The target is an Imm50 family immunity protein from Pseudomonas.

Target sequence: MEIWTENLVDATALKAIYGQDMPSLEGINLHGIDIQRDGPRVLLRFDLREFPKQPPKKWESSGFNRVQLRLLAVGVSELQINGLQSNCILDLSVTEEKGVIRLRADNGAVKIDIAAEHLIIDGVSAYCDE

Starting binder: MSKKEELKQMIKELLVLIAAGKGEDARERWKQFDEARELFKKGKYDEAEKELKELIKELKEEL

Computed backbone of the complex, before any changes:
Amino acid sequence: MEIWTENLVDATALKAIYGQDMPSLEGINLHGIDIQRDGPRVLLRFDLREFPKQPPKKWESSGFNRVQLRLLAVGVSELQINGLQSNCILDLSVTEEKGVIRLRADNGAVKIDIAAEHLIIDGVSAYCDE
Amino acid sequence: MSKKEELKQMIKELLVLIAAGKGEDARERWKQFDEARELFKKGKYDEAEKELKELIKELKEEL
């Protein structure tokens, strides 16, 4: 099994935060999906289940306890979204075959299937949630 | 490294720059990038290279 971050154009931001303990995409909490025709691109915004073991000092001093990832698929050729939930916990799989990256999730109520040419980190942030 | 591989790398570098850009012209930059990527897919490498280099220059001037 390959680590999903190997499909990223640039994993530097995640490696700087998580070191060698790169986060899984199991149990992510999906907050939003943004679809733009230019690219075409689809942005997935979600909380990672895992908080880094050695977080940035600013995160520690601020009391942050959640990490949110903005994951951008570019060159999207297939997009299927079936169902939506206001509290949407997903196991997101990322695979690659012949230059096509495929993002898939299905929790029984929400199904996502995206085919794209590139996958990039659009941003990584932290916040405090009770 | 072949021209095709050079352009693939340039596209990846430009993806990072364009995604970071939040200026007023973000939509136009993505449109220009899409057009350059279509030229690359059609094998029009000299044309794609020209457009990609122009985009990189413009984005760096904005930053």
């Amino acid at each position: 099994m390959e680590i999903w971050t190997e499909n990223l154009v640039d994993a530097t931001a995640l490696k700087a935060i998580y070191g060698q303990d790169m986060p899984s995409l199991e149990g992510i909490n999906l907050h939003g999906i943004d679809i733009q025709r230019d690219g075409p691109r689809v942005l997935l915004r979600f909380d990672l289940r895992e908080f880094p073991k050695q977080p940035p000092k600013k995160w520690e001093s601020s009391g942050f306890n959640r990490v949110q990832l903005r994951l951008l698929a570019v060159g999207v050729s297939e997009l299927q979204i079936n169902g939506l939930q206001s509290n949407c916990i997903l196991d997101l799989s990322v695979t690659e075959e012949k230059g096509v990256i495929r993002l898939r999730a299905d929790n029984g109520a929400v199904k996502i299937d995206i085919a794209a040419e590139h996958l990039i980190i659009d941003g990584v942030s932290a916040y405090c949630d009770e | 490294m072949s021209k095709k591989e050079e352009l693939k790398q340039m596209i990846k570098e430009l993806l990072v720059l364009i995604a970071a850009g939040k200026g007023e012209d973000a939509r136009e930059r993505w449109k220009q990038f899409d057009e350059a990527r279509e030229l690359f897919k059609k094998g029009k490498y000299d044309e794609a290279e020209k457009e990609l280099k122009e985009l990189i220059k413009e984005l760096k001037e904005e930053l």

All structures and binding changes here are computed predictions, not experimental observations.

Q: Would A19V be predicted to disrupt the starting design's binding?

A: No, predicted binding improves greatly. Ala19, in the binder's first helix, only grazes the target's Leu72, Ile120 and Asp122, whereas valine packs against the latter two. Its extra methyl groups probably fill space that alanine leaves empty. Although the binder's Trp30 loses contact with target Gly39, this mutant becomes the working design.

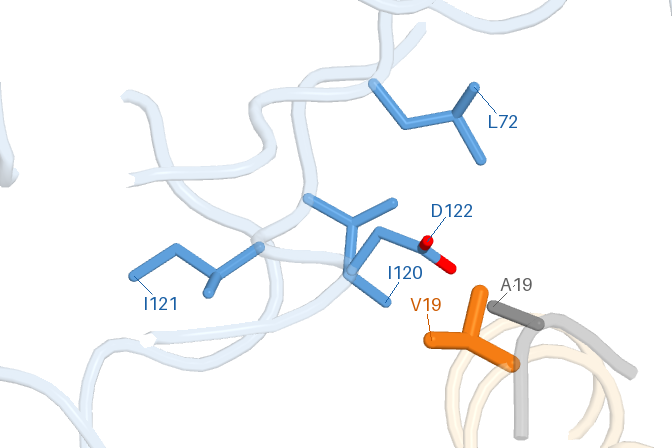
A19V near target Leu72, Ile120, Ile121 and Asp122, with the old side chain gray, the new one orange and target residues blue. Throughout, dashed lines are the polar contacts of just the one model drawn; only those that persist from model to model count as bonds in the text.

Q: Where does I11L+K31M+F33D land relative to the working design?

A: Far below it in predicted binding. The binder's Ile11, Lys31 and Phe33 only brush target His118, Asp38 and Val74, respectively, and the mutant has no reliable modelled placement. A charge replacing a ring beside nonpolar Val74 may be costly, but the three effects cannot be separated.

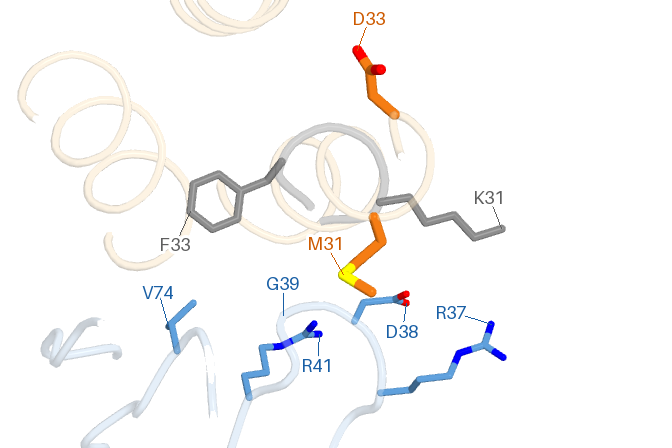
K31M and F33D overlaid on the earlier pose, with target Arg37, Asp38, Gly39, Arg41 and Val74.

Q: Does D34K raise, lower or preserve predicted binding?

A: It lowers it. Asp34, in the binder's second helix, sits near the like-charged target Asp38, so lysine might seem a natural fit. But aspartate also packs against target Gly39 and hydrogen-bonds to its backbone, while lysine makes no lasting contact. The short side chain's fit apparently outweighs the repulsion.

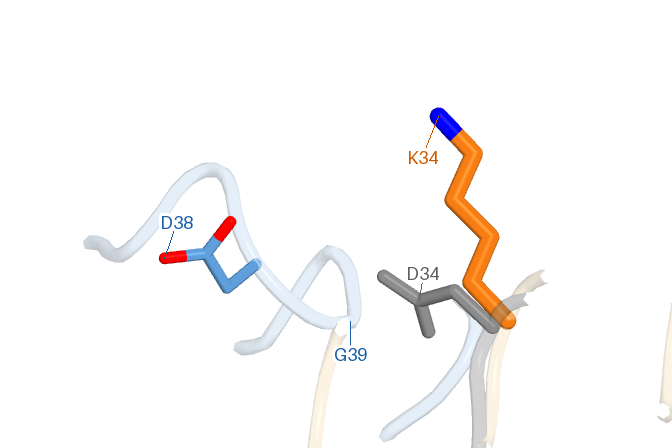
D34K beside target Asp38 and Gly39.

Q: Would V16I be expected to disrupt binding?

A: No, predicted binding looks undisturbed. The binder's Val16 skims target Val9, Asp10 and Ile120, and the longer isoleucine packs against the first two. Closer contact with this loop brings no clear gain, so valine stays.

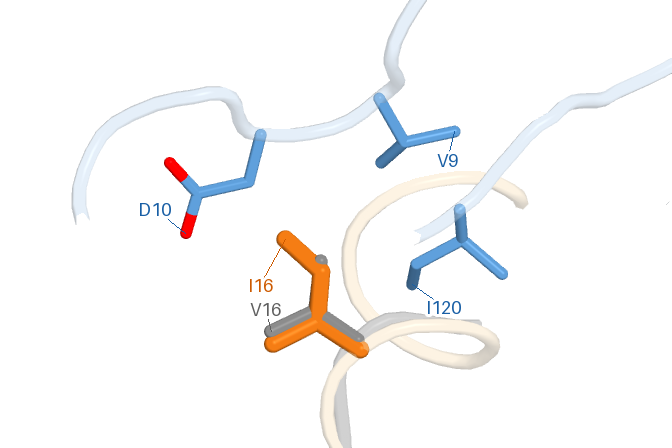
V16I with target Val9, Asp10 and Ile120.

Q: Where is V19A+K31E+R37N predicted to land against the working design?

A: Far below it. Restoring alanine at binder position 19 gives up the packing on target Ile120 and Asp122. Asn37 loses arginine's hydrogen bond to target Gly39 and salt bridge to Glu117. Glu31, like lysine, hardly reaches target Asp38, and the binder's Arg27 loses its salt bridge to that residue. Since valine alone helped so much, its removal probably explains part of the drop.

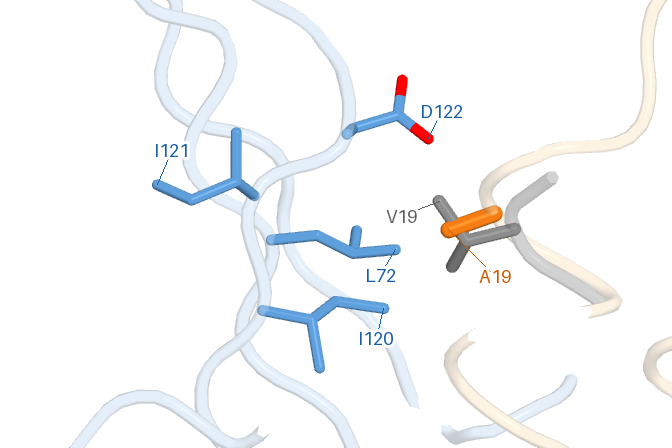
V19A with target Leu72, Ile120, Ile121 and Asp122.

Q: Is K22Q+W30F+D34A expected to raise, lower or preserve binding?

A: It lowers predicted binding. Binder position 22, in a loop, has no stable contact either way. Phe30 keeps tryptophan's contacts with target Arg41, Leu72 and Val74 and adds Asp38. Ala34 still rests on target Gly39 but loses the hydrogen bond. The smaller ring or the missing bond could be responsible, and this mutant cannot tell them apart.

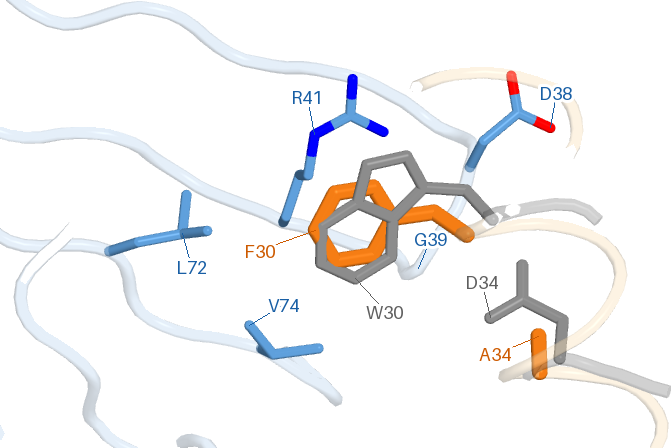
W30F and D34A with target Asp38, Gly39, Arg41, Leu72 and Val74.

Q: Would K57R disrupt binding in the prediction?

A: No, it stays about the same. Position 57, in the binder's third helix, does not engage the target with either residue, and the swap conserves charge. Lysine stays.

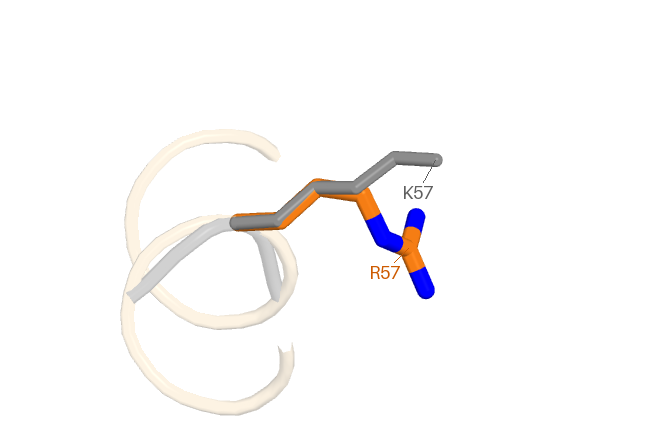
K57R, with no target residue close enough to draw.

Q: Where does L15Y land relative to the working design?

A: Far below it in predicted binding. The binder's Leu15 nestles against target Val74, His118 and Ile120. Tyrosine keeps the first two, reaches Gly75 and hydrogen-bonds to Glu117, but loses Ile120. Nearby, the binder's Val19 trades target Ile120 and Asp122 for Leu72, while Trp30 loses Leu72. The bulky ring seems to displace its neighbors, at a cost the new contacts do not repay.

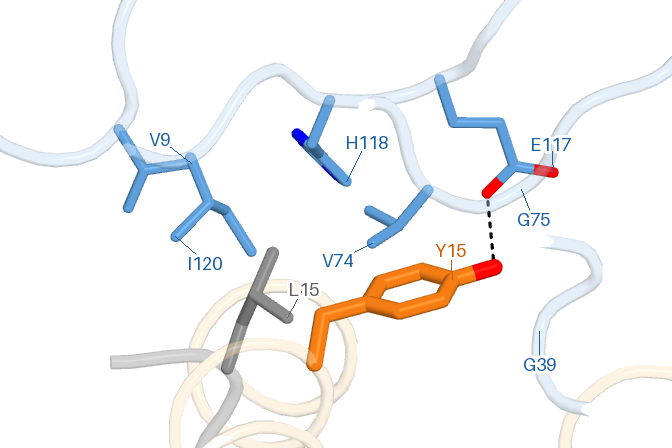
L15Y among target Val9, Gly39, Val74, Gly75, Glu117, His118 and Ile120.

Q: Does L15A+K31F+F33N raise, lower or preserve predicted binding?

A: It lowers it sharply, leaving no trustworthy pose. Alanine is probably too short to replace the binder's Leu15 against target Val74, His118 and Ile120. However, the mutant also puts a ring near target Asp38 and removes one near Val74, so no single change can be blamed.

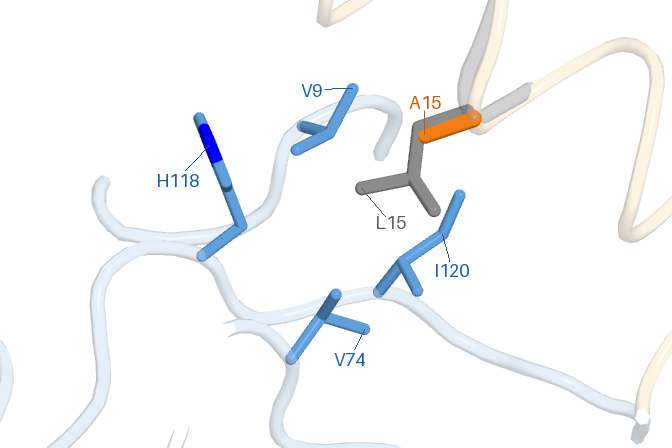
L15A overlaid on the earlier pose, with target Val9, Val74, His118 and Ile120.

Q: Would K31R be predicted to disrupt binding?

A: No, binding looks undisturbed. The binder's Lys31 only grazes target Asp38, and arginine forms no persistent contact, so little is gained or lost. Lysine stays.

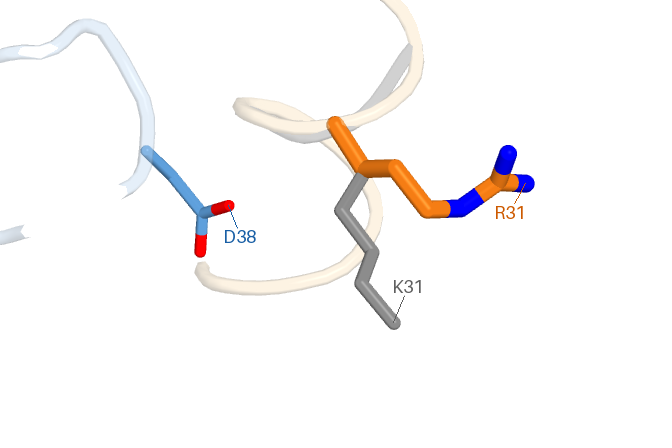
K31R near target Asp38.

Q: Where is G21A+R37D+E51Q predicted to land against the working design?

A: Above it, and all three changes enter the working design. Binder positions 21 and 51 make no sustained target contact before or after. Asp37 gives up arginine's hydrogen bond to target Gly39 and salt bridge to Glu117, and instead sits near that glutamate's like charge. Elsewhere, the binder's Lys12, Val16 and Phe33 gain packing on target His118, Asp10 and Val74, respectively, while Leu15 loses Ile120. The binder's Arg27 loses both a repulsion from target Arg37 and a salt bridge to Asp38.

The contacts at the changed positions do not explain the gain. The binder may settle differently, or alanine may steady its first helix, but no change is tested alone.

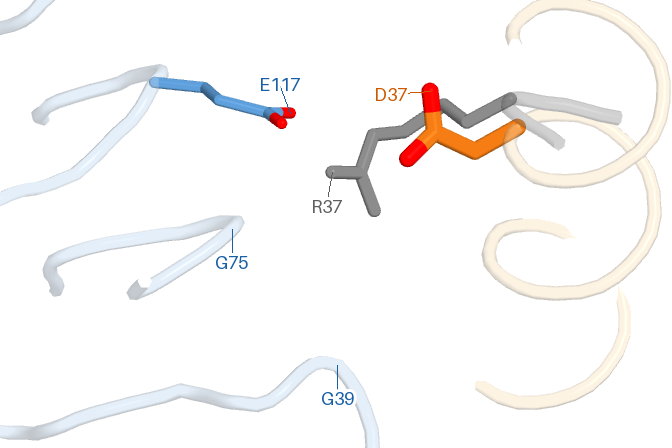
R37D with target Gly39, Gly75 and Glu117.

Q: Is L15R+V19L+F33S expected to raise, lower or preserve binding?

A: Predicted binding falls steeply, with no dependable placement on the target. Three packing residues change together: the binder's Leu15 on target Val74 and His118, Val19 on Ile120 and Asp122, and Phe33 on Val74. A charge, a longer branch and a small polar group plausibly spoil this largely nonpolar fit, though their shares are unknown.

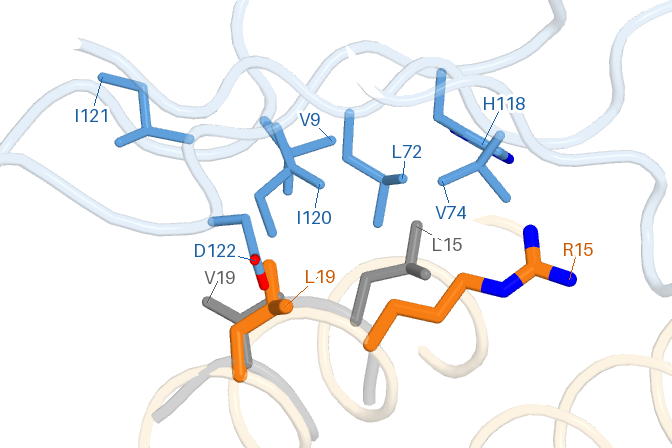
V19L and L15R overlaid on the earlier pose, with target Val9, Leu72, Val74, His118, Ile120, Ile121 and Asp122.

Q: Would W30Y be expected to disrupt binding?

A: Yes, predicted binding weakens. The binder's Trp30 lies against target Arg41 and Leu72, and so does tyrosine, so the contact partners do not explain the loss. Tryptophan's broader ring may cover them better, which would also fit the earlier mutant carrying Phe30.

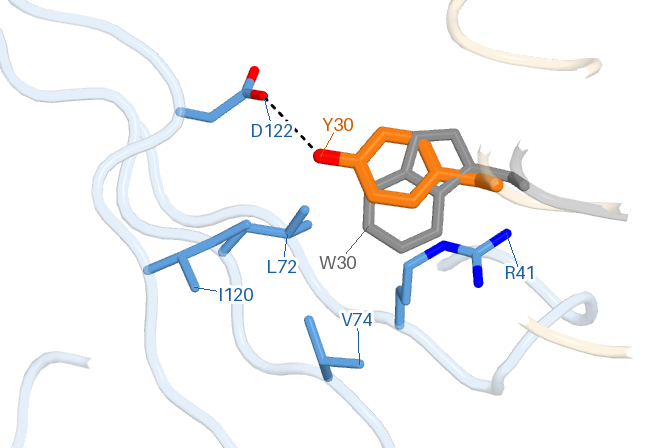
W30Y with target Arg41, Leu72, Val74, Ile120 and Asp122.

Q: Where does F33Y land relative to the working design?

A: On par in predicted binding. Both rings at binder position 33 pack against target Val74, suggesting that the added hydroxyl is tolerated but contributes little. Phenylalanine stays.

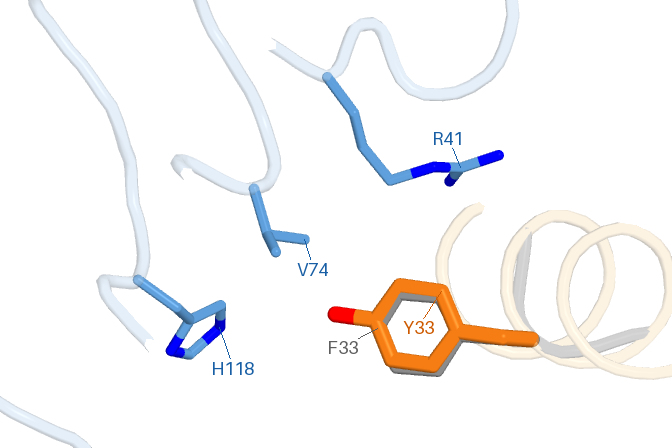
F33Y with target Arg41, Val74 and His118.

Q: In the current working design, does K31R raise, lower or preserve predicted binding?

A: It preserves it. Neither residue at binder position 31 now holds a contact with the target, and lysine is again retained.

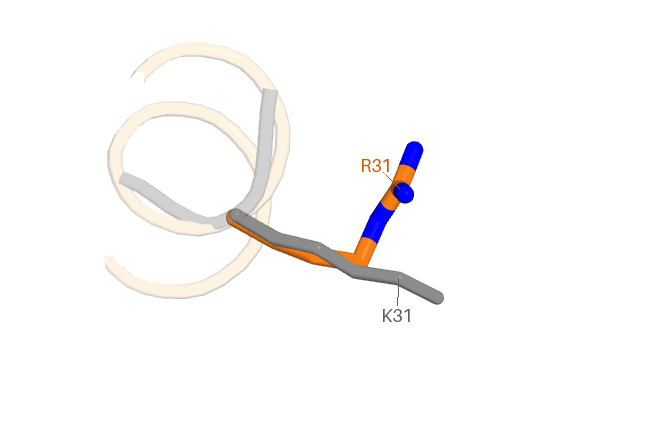
K31R, with no target residue within drawing range.

Q: Would I11S+F33I+D34N be predicted to disrupt binding?

A: Yes, severely. Ser11 loses the binder's faint touch on target His118, and Ile33 loses the ring's packing on Val74. In the working design, Asp34 now forms a salt bridge with target Arg41, whereas neutral asparagine only brushes Asp38 and Gly39. The binder's Lys41 also loses its salt bridge to target Glu117. Any of these losses may contribute.

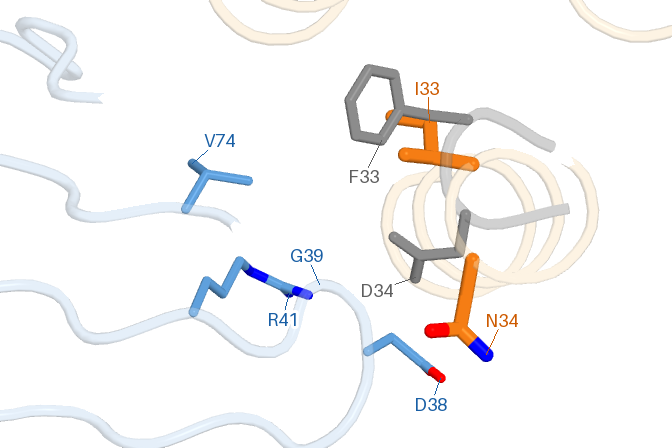
D34N and F33I with target Asp38, Gly39, Arg41 and Val74.

The best design overall carries A19V+G21A+R37D+E51Q. It has a confidently modelled interface and is predicted to bind far better than the start.

Final binder: MSKKEELKQMIKELLVLIVAAKGEDARERWKQFDEADELFKKGKYDEAEKQLKELIKELKEEL

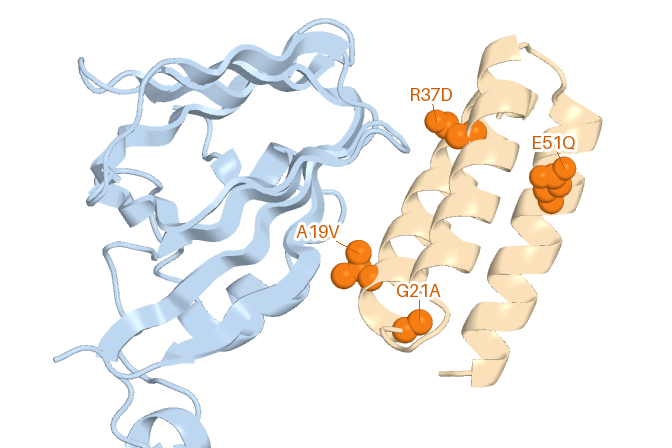
The final complex, with the target pale blue, the binder pale orange and side chains that differ from the start as orange spheres.

The predictions favor a binder that lays well-fitted nonpolar side chains across the target's strands. Valine at binder position 19, against target Ile120 and Asp122, gives the clearest gain. Position 15 suits leucine against Val74 and His118, and position 30 prefers tryptophan against Arg41 and Leu72. Position 33 accepts phenylalanine or tyrosine over Val74, although its nonaromatic replacements appear only alongside other changes.

Around this core, the predictions favor keeping the binder's Asp34 paired with target Arg41. The best design also pairs its Lys41 with target Glu117 and rests Lys12 and Val16 on the target's Val9–Asp10 loop. Its Asp37 arrives with two other changes, so it is no evidence that like charges help. Conservative swaps at binder positions 16, 31 and 57 make little difference.

The changes to avoid, by these predictions, are tyrosine at 15, alanine at 19, a smaller ring at 30, lysine at 34, and combinations that strip away several packing residues at once.